Changing a minibinder against a collagen-like protein

The starting design was a helical minibinder of 94 residues, set against strands and loops of a collagen-like protein from Bacteroidia. All structures and binding outcomes described here were computed, not measured.

Target: MRKIFTILAMALLAASCRGPAGPAGPPGRDGEDGEPGAYWRIMDFDIINWTEVEDEFFYAQFNFPELTKFIYDNGIVLAYIETEGKFQTPLPFTRYKQEVIDEQLYFWEEHLDFEYEIGKITFYLTPSDFYTGAGQPARTRIRVALVY

Starting binder: RRMTPADALEEARLEPDDFGEETQEVLRRLAAQARARYPDVPGRGSRLGQARLRQQVKKSPQYQSQMEKLSESGGFAFRLRFLRRLNEEIDQVQ

Modelled complex:
């Protein structure tokens, strides 16, 4: 009688000590227990044609209705340019360029950046020497993240 | 034209006063004219709006005359420095 109760009690204590292994991460429940975390959206922009502002820069402007007043006032806007090898590189970004023409070395920078307003985003490519006469920049892919 | 390393070095050595007082006064006058003549350019605070102001100045006979004078007396680096200074003067907040 006592030996049976002692064994049962130890077995019950062992089961209690093996309480929840607590794998954290029951999937799919993180947002239900409290206030939501940040929200985000990803939009891709494909700049095939840049607009020249002679001796200033090139720009490309897009309607961007996802950039609401709420996000403009309360959110974060991040932009990334797709560089060689499909890397995502944050803006502002500086590209160093060089070229030899008729045995003369030319060296300049290209500065890529953006501005946004409610419902609109503008991308800029600015040569450090302001020379826009060699033709527009190559096709440029920009990823924008809205965090709100 | 495209900038060379020599142009970049020469332009970087220019001090604000290397233009002389007359050229600096022209800079300020052109910037003031831009602000006075085009006060309601849409998006004026944006880079594009500022560039639109600068483009209006660049169409003026006063600008063209000054650029001719600079071309006669200075090289490419001097014209590049003047352009940078003009942009800064037009872009300054009042």
């Amino acid at each position: 009688m006592r030996k049976i109760f002692t064994i049962l009690a130890m077995a019950l204590l062992a089961a209690s000590c093996r309480g929840p292994a607590g794998p954290a991460g029951p999937p799919g429940r993180d947002g239900e227990d409290g206030e939501p975390g940040a929200y985000w959206r990803i939009m891709d922009f494909d700049i095939i044609n840049w607009t020249e502002v002679e001796d200033e820069f090139f720009y490309a402007q897009f309607n961007f209705p996802e950039l609401t007043k709420f996000i403009y006032d309360n959110g974060i806007v991040l932009a990334y340019i797709e560089t060689e090898g499909k890397f995502q590189t944050p803006l502002p970004f500086t590209r160093y360029k060089q070229e030899v023409i008729d045995e003369q070395l030319y060296f300049w920078e290209e500065h890529l950046d953006f501005e946004y307003e409610i419902g609109k985003i503008t991308f800029y490519l600015t040569p450090s020497d302001f020379y826009t006469g060699a033709g527009q920049p190559a096709r440029t892919r920009i990823r924008v993240a809205l965090v709100y | 034209r495209r900038m060379t390393p020599a142009d970049a070095l020469e332009e970087a050595r220019l001090e604000p006063d290397d233009f002389g007082e007359e050229t600096q006064e022209v800079l300020r006058r052109l910037a003031a004219q831009a602000r006075a003549r085009y006060p309601d350019v849409p998006g004026r605070g944006s880079r594009l709006g500022q560039a639109r102001l600068r483009q209006q100045v660049k169409k003026s006979p006063q600008y063209q005359s000054q650029m001719e004078k600079l071309s006669e007396s200075g090289g490419f680096a001097f014209r590049l420095r003047f352009l940078r200074r003009l942009n800064e003067e037009i872009d300054q907040v009042q």

The binder's N-terminus lay along the target's Gln104 to Trp108 strand. Helix 3 met an aromatic patch flanked by acidic residues, and helix 5 leaned against the target loop carrying Asp129 and Phe130. This design was the initial running best, and each mutant was built from, and compared with, the running best at the time.

The first mutant, p.Arg47Asn/p.Gln55Ser, altered helix 3. Arg47 had formed salt bridges with the target's Asp113 and Glu115, while Gln55 touched the target's Val53 and hydrogen-bonded to its Glu54 backbone. Predicted affinity was far lower, and the binder could not be placed reliably. Short, neutral asparagine cannot replace those salt bridges, though serine may have shared the blame.

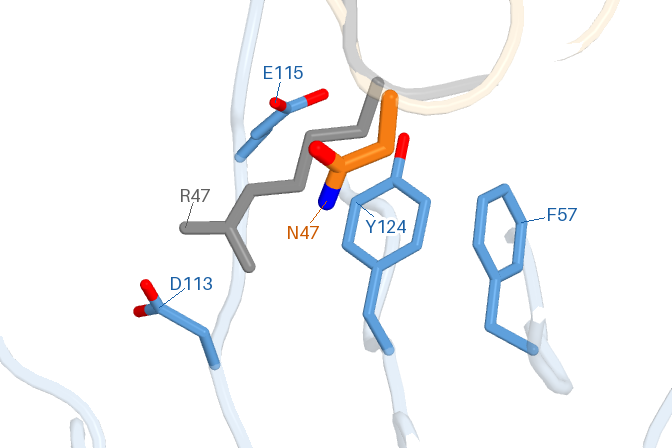
The p.Arg47Asn change near target Asp113, Glu115 and Tyr124, with the old side chain gray, the new one orange and target residues blue. Dashes in these pictures mark polar contacts in a single prediction; the description keeps to bonds found in a majority of the models.

In p.Gln55Glu/p.Leu80Phe, Gln55 changed alongside Leu80, which rested against the target's Asp129 and Phe130 from helix 5. The modelled interaction was about as strong as before, and the starting design stayed. Phe80 kept the leucine's partners, suggesting room for a larger hydrophobic group. Glu55 lost its hold, and several N-terminal contacts slipped.

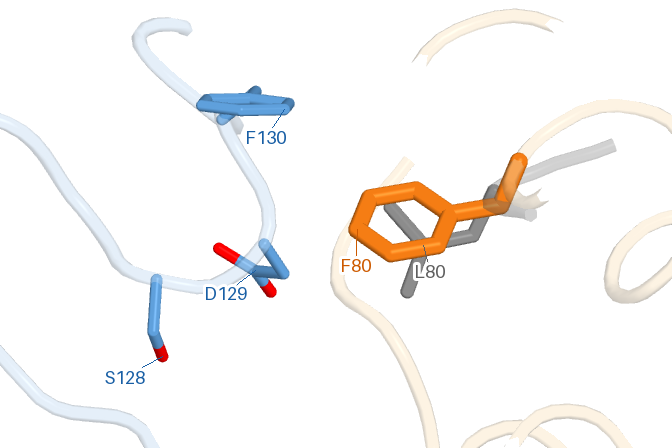
The p.Leu80Phe change beside target Ser128, Asp129 and Phe130.

Next came p.Arg2Asn/p.Leu48Trp. Arg2 had lain against the target's Tyr106, Trp108 and Tyr131 while pairing with its Asp129; Leu48 sat among the target's Phe57, Tyr59 and Tyr124. The pair was predicted to diminish binding severely, and no dependable pose emerged. Asparagine lacks arginine's reach and charge, and tryptophan may have crowded the aromatic patch.

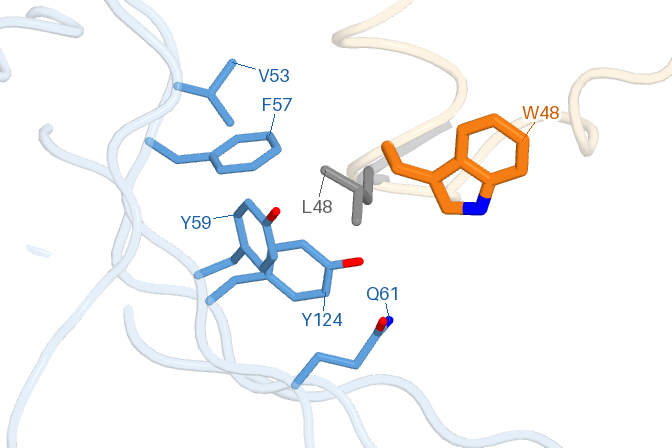
The p.Leu48Trp change, laid onto the earlier design's pose, near target Phe57, Tyr59 and Tyr124.

The mutant p.Arg2Leu/p.Leu80Asn replaced the same arginine and the leucine beside the target's Asp129 and Phe130. The modelled interaction got weaker. Leu2 touched only the target's Tyr131, and Asn80 held nothing consistently. Leucine can meet a ring but cannot form a salt bridge, and a small polar amide probably made a poor neighbor for Phe130.

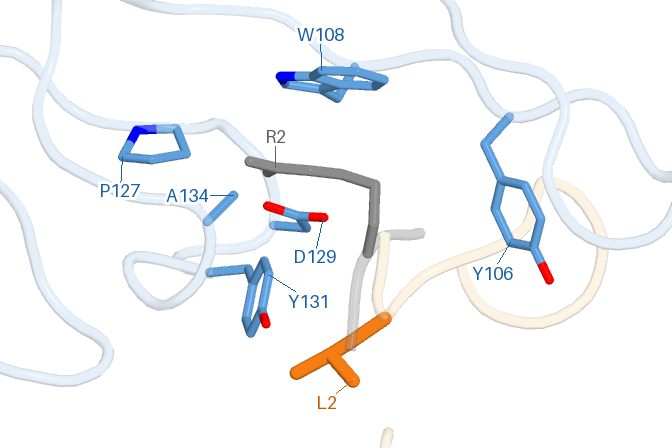
The p.Arg2Leu change near target Tyr106, Trp108, Asp129 and Tyr131.

With p.Gln55Pro/p.Arg84Glu, the changes fell on the glutamine beside the target's Val53 and on Arg84, which touched the target's Phe130 and hydrogen-bonded to its Ser128 backbone. This was expected to reduce affinity greatly, and the binder's placement became uncertain. Proline may have disrupted helix 3, while glutamate would bring negative charge to an already acidic loop.

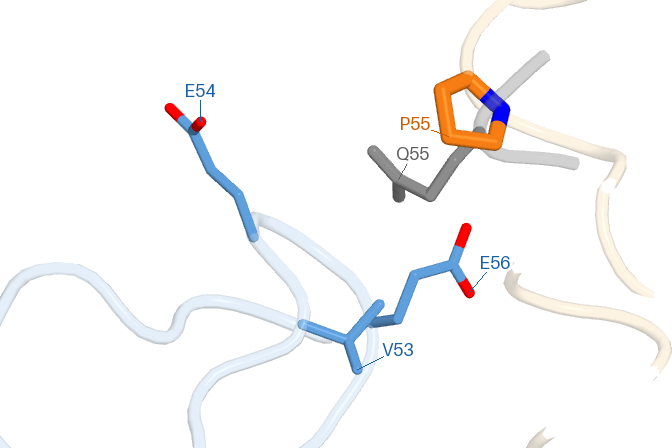
The p.Gln55Pro change beside target Val53, Glu54 and Glu56.

The mutant p.Met3Ile/p.Arg47Lys changed Met3, whose backbone bonded to the target's Phe107 and Asp129, and the arginine bridging the target's Asp113 and Glu115. Predicted affinity hardly moved, and the running best stood. Ile3 preserved the backbone bonds. Lys47 still paired with Asp113 and touched Glu115, though without that salt bridge, so a long, positive side chain seemed adequate.

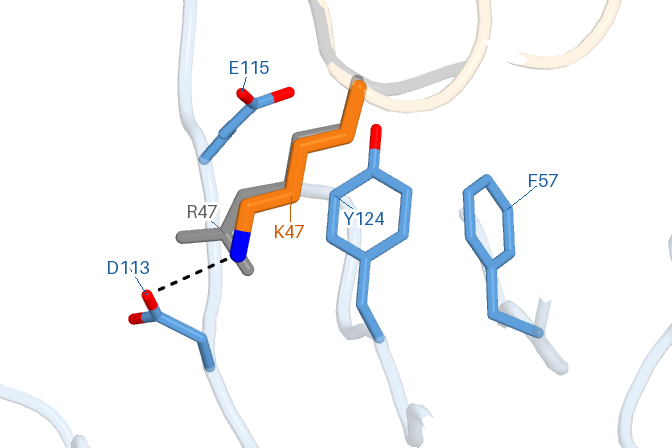
The p.Arg47Lys change near target Asp113, Glu115 and Tyr124.

In p.Leu48Ala/p.Gln55Asn, both the leucine in the target's aromatic patch and the glutamine reaching its Glu54 backbone were shortened. The modelled interaction got much weaker, with no trustworthy pose. Alanine probably left the patch underfilled. Both alanine and tryptophan had now fared badly at position 48, hinting at a size preference, although neither was tested alone.

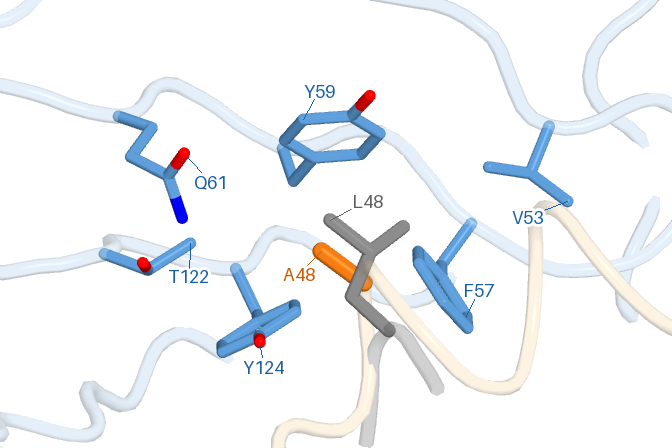
The p.Leu48Ala change near target Phe57, Tyr59 and Tyr124.

The mutant p.Arg2Gln/p.Arg52Gln neutralized the arginine paired with the target's Asp129 and a helix 3 arginine that only grazed its Tyr59. Predicted affinity was lower. Neither glutamine kept a stable contact, the pose shifted, and the binder's Met3 lost its grip. The binder's Arg1 took over the salt bridge to Asp129, suggesting that this spot attracts a positive charge.

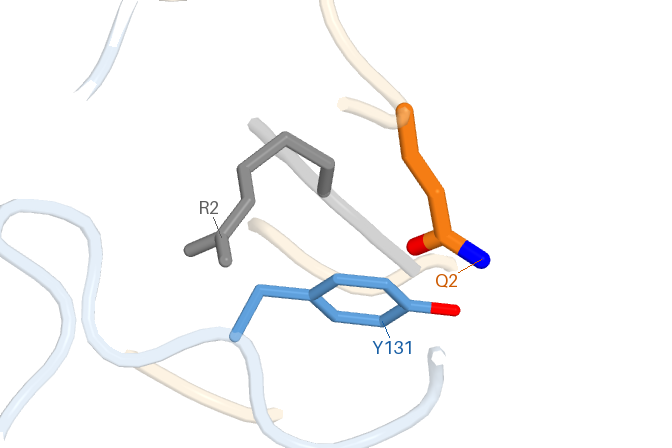
The p.Arg2Gln change near target Tyr131, with the old binder laid onto the new pose.

Helix 1 was the site of p.Pro5Ala/p.Ala8Val. Pro5 had rested against the target's Leu105 and Phe107, while Ala8 had no regular partner. The pair was expected to enhance affinity and became the running best. Ala5 made a backbone hydrogen bond with Leu105, and Val8 brushed Phe107. Unlike proline, alanine has a backbone NH to offer a strand, a plausible reason for the gain, though valine may have helped.

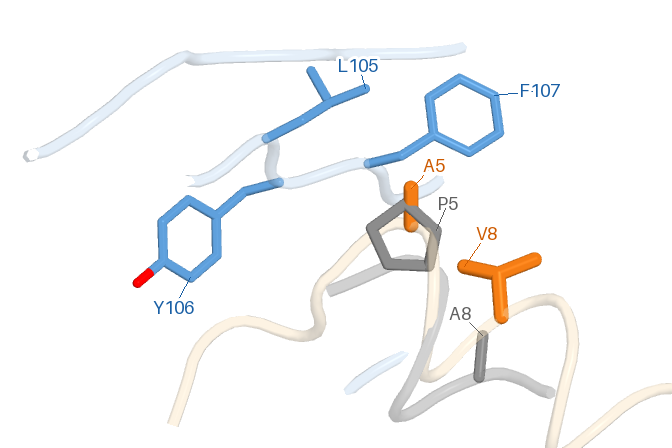
The p.Pro5Ala and p.Ala8Val changes beside target Leu105, Tyr106 and Phe107.

The mutant p.Gly20Asp/p.Met67Arg changed a loop glycine and a helix 4 methionine, neither in regular contact with the target. The modelled interaction got far weaker. Neither new residue found a partner, and the binder's Ala5 no longer nestled against the target's Leu105. The contacts explained little, though the loop may have needed glycine's flexibility.

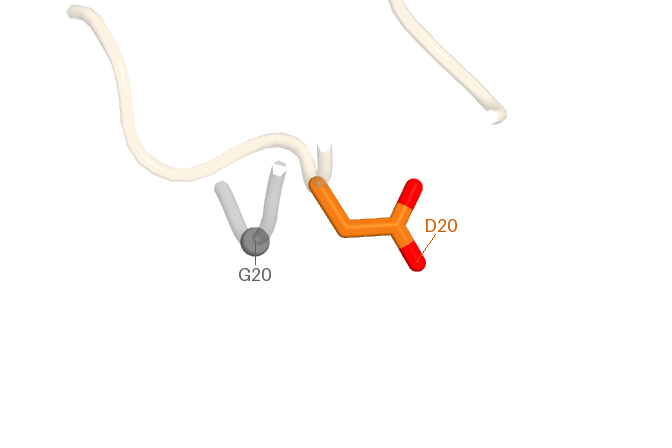
The p.Gly20Asp change, with no target residue close enough to draw.

In p.Ala31Val/p.Phe76Arg, the original residues, in helices 2 and 5, likewise had no lasting target contacts. These changes were predicted to diminish binding. The replacements made none either, but the binder's Met3 lost its backbone bond to the target's Phe107. Any effect was presumably indirect.

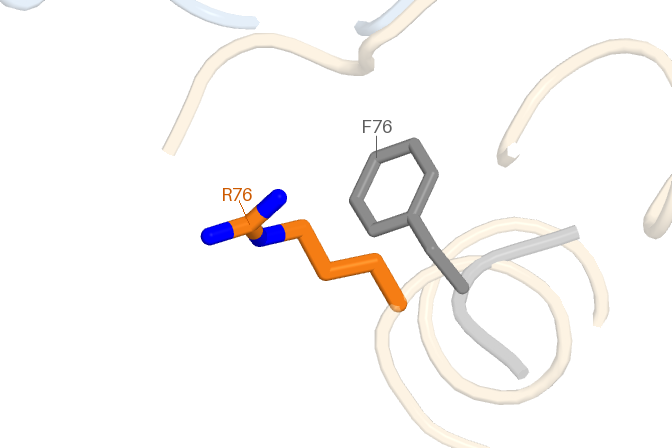
The p.Phe76Arg change, with no target residue close enough to draw.

Then came p.Lys58Arg/p.Asn87Gln. Lys58 had paired with the target's Glu56 and bonded to its Asp55 backbone, while Asn87 skimmed its Phe130. Predicted affinity was much lower. Arg58 switched to the target's Asp55 and Glu54 backbone, Gln87 lost touch, and the binder's Met3, Ala5 and Leu83 each gave up a contact. Keeping the charge was apparently not enough to preserve the fit.

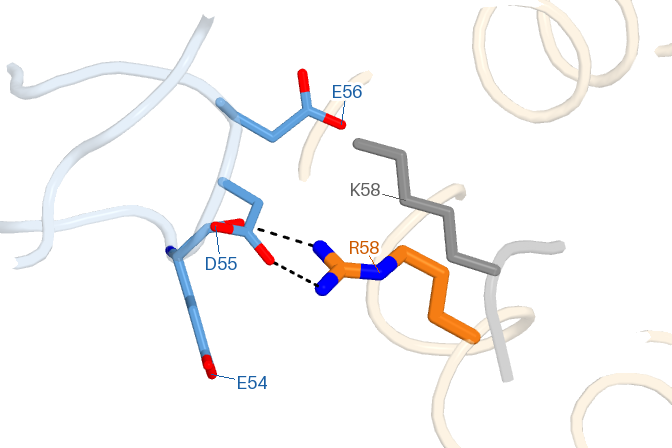
The p.Lys58Arg change beside target Glu54, Asp55 and Glu56.

The mutant p.Phe78Thr/p.Leu83Met altered helix 5, where Phe78 had no regular target partner and Leu83 lay against the target's Phe130. Predicted affinity was essentially unchanged, and neither change was kept. Thr78 made no contact, while Met83 still met the ring, as might be expected of a similar hydrophobic side chain.

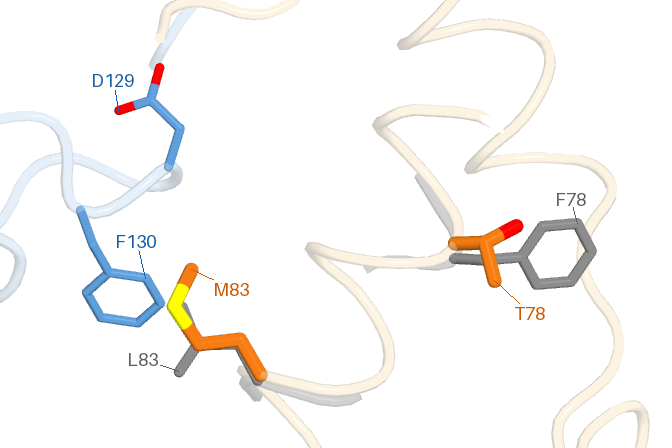
The p.Leu83Met and p.Phe78Thr changes, with target Asp129 and Phe130.

In p.Thr23Ser/p.Lys69Arg, the changes affected residues of helices 2 and 4 that made no lasting contact with the target. The modelled interaction stayed much the same, as did the running best. Both replacements were chemically conservative and remained off the interface.

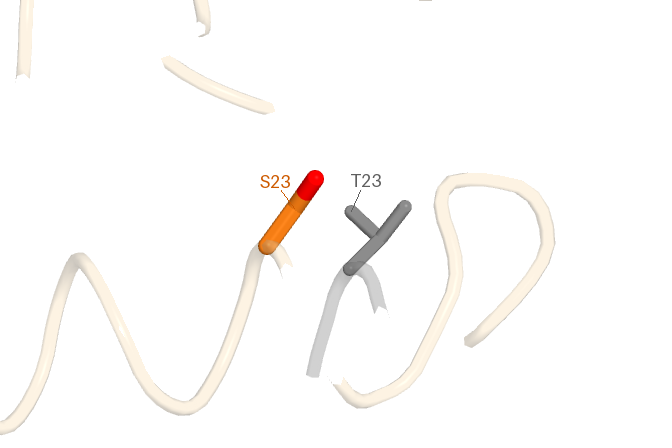
The p.Thr23Ser change, with no target residue close enough to draw.

The mutant p.Arg54Lys/p.Lys58Asn changed the helix 3 residues that formed salt bridges with the target's Glu56. It was expected to reduce affinity sharply. Lys54 kept its bridge but fitted less closely, Asn58 had no partner, and the binder's Gln55 parted from the target's Val53. As with arginine at position 58, the pairing from that position to Glu56 was gone, which may have mattered in both mutants.

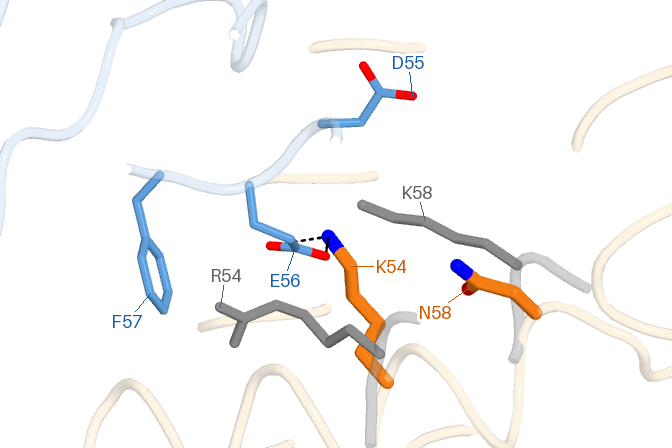
The p.Arg54Lys and p.Lys58Asn changes near target Asp55, Glu56 and Phe57.

In p.Leu83Met/p.Leu86Phe, the leucine against the target's Phe130 changed again, now with Leu86, which had no regular target contact. The modelled interaction got stronger, making this the running best. Met83 still touched Phe130, Phe86 found no target partner, and the binder's Ala51 drew away from the target's Glu56. These contacts did not explain the gain; phenylalanine may have settled helix 5 within the binder.

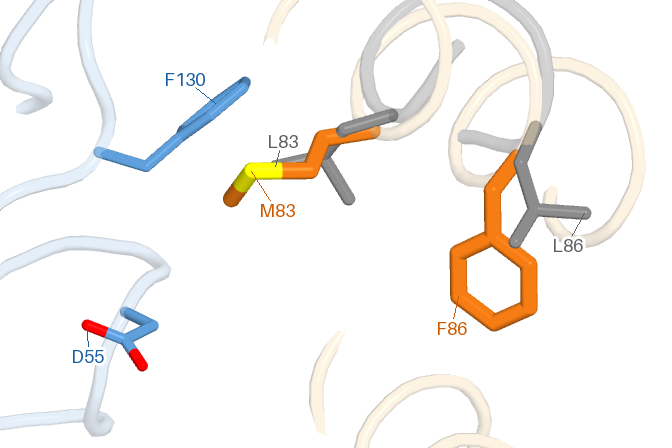
The p.Leu83Met and p.Leu86Phe changes, with target Asp55 and Phe130.

The mutant p.Met67Arg/p.Phe76Arg combined changes previously tried in other pairings. Met67 still had no target partner, and Phe76 now lightly brushed the target's Asp129. The combination was predicted to boost binding and became the running best. Arg67 formed a salt bridge with the target's Asp55, which the binder's Met83 now touched too. Arg76 had no stable contact, and Arg2 lost its bond to the target's Tyr131 backbone. The new bridge plausibly helped, but Arg67 had not formed it before, so its value seemed to depend on the surrounding sequence.

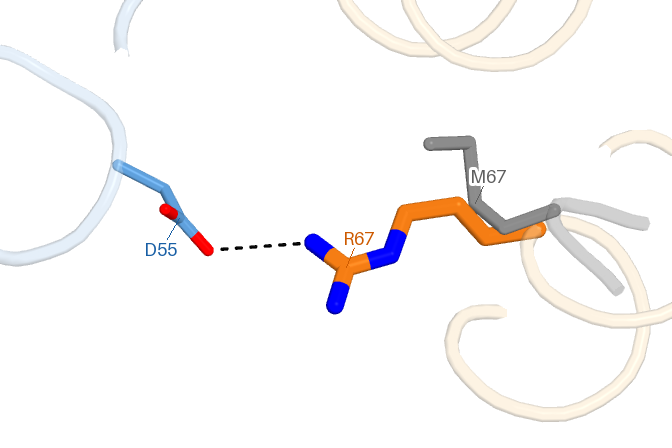
The p.Met67Arg change beside target Asp55.

The mutant p.Glu11Ala/p.Ile90Val trimmed side chains in helices 1 and 5 that had no regular target contacts. Predicted affinity was far lower. The smaller residues made no contacts either, and the binder's Met83 separated from the target's Asp55. That alone hardly explained so large a drop; the binder's own fold may have suffered.

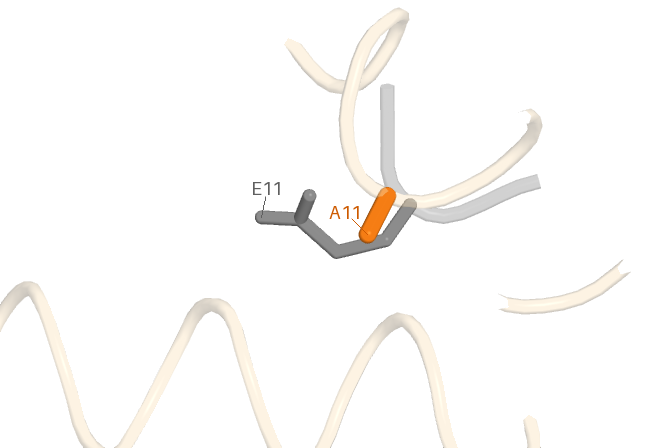
The p.Glu11Ala change, with no target residue close enough to draw.

The best design overall was therefore p.Pro5Ala/p.Ala8Val/p.Met67Arg/p.Phe76Arg/p.Leu83Met/p.Leu86Phe. Its predicted affinity was far higher than that of the starting design, and its interface was modelled with confidence.

Final binder: RRMTAADVLEEARLEPDDFGEETQEVLRRLAAQARARYPDVPGRGSRLGQARLRQQVKKSPQYQSQREKLSESGGRAFRLRFMRRFNEEIDQVQ

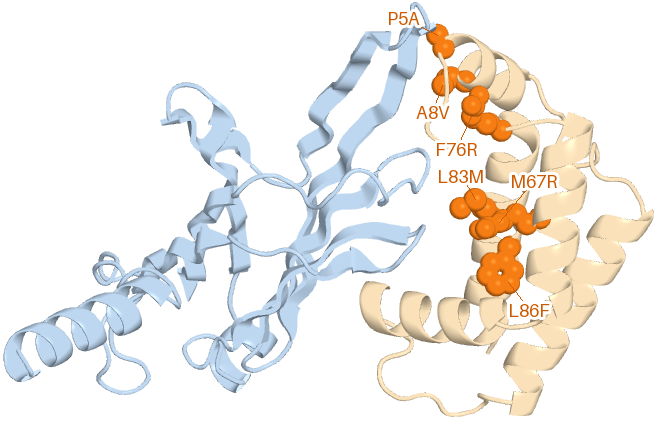
The whole final complex, with the target pale blue, the binder pale orange and side chains that differ from the start as orange spheres.

For this target, the predictions favored long, positive side chains facing acidic residues: binder Arg2 at target Asp129, arginine or lysine at position 47 by Asp113 and Glu115, Arg54 and Lys58 at Glu56, and, in the final design, Arg1 and Arg67 at Asp55. They also favored hydrophobic side chains against the target's rings, with leucine at position 48 among Phe57, Tyr59 and Tyr124, and leucine or phenylalanine at 80 and leucine or methionine at 83 against Phe130. Binder Arg84 bonded to the target's Ser128 backbone, and a free backbone NH at position 5 suited the strand at Leu105.

The predictions argued against neutral replacements at binder positions 2, 47 and 58, arginine at 58, very small or bulky residues at 48, a small polar residue at 80, an acid at 84 and proline within helix 3. Because changes always came in pairs, each preference remains an inference. Even changes away from the interface sometimes lowered predicted affinity sharply, so the residues supporting the binder's fold deserve care too.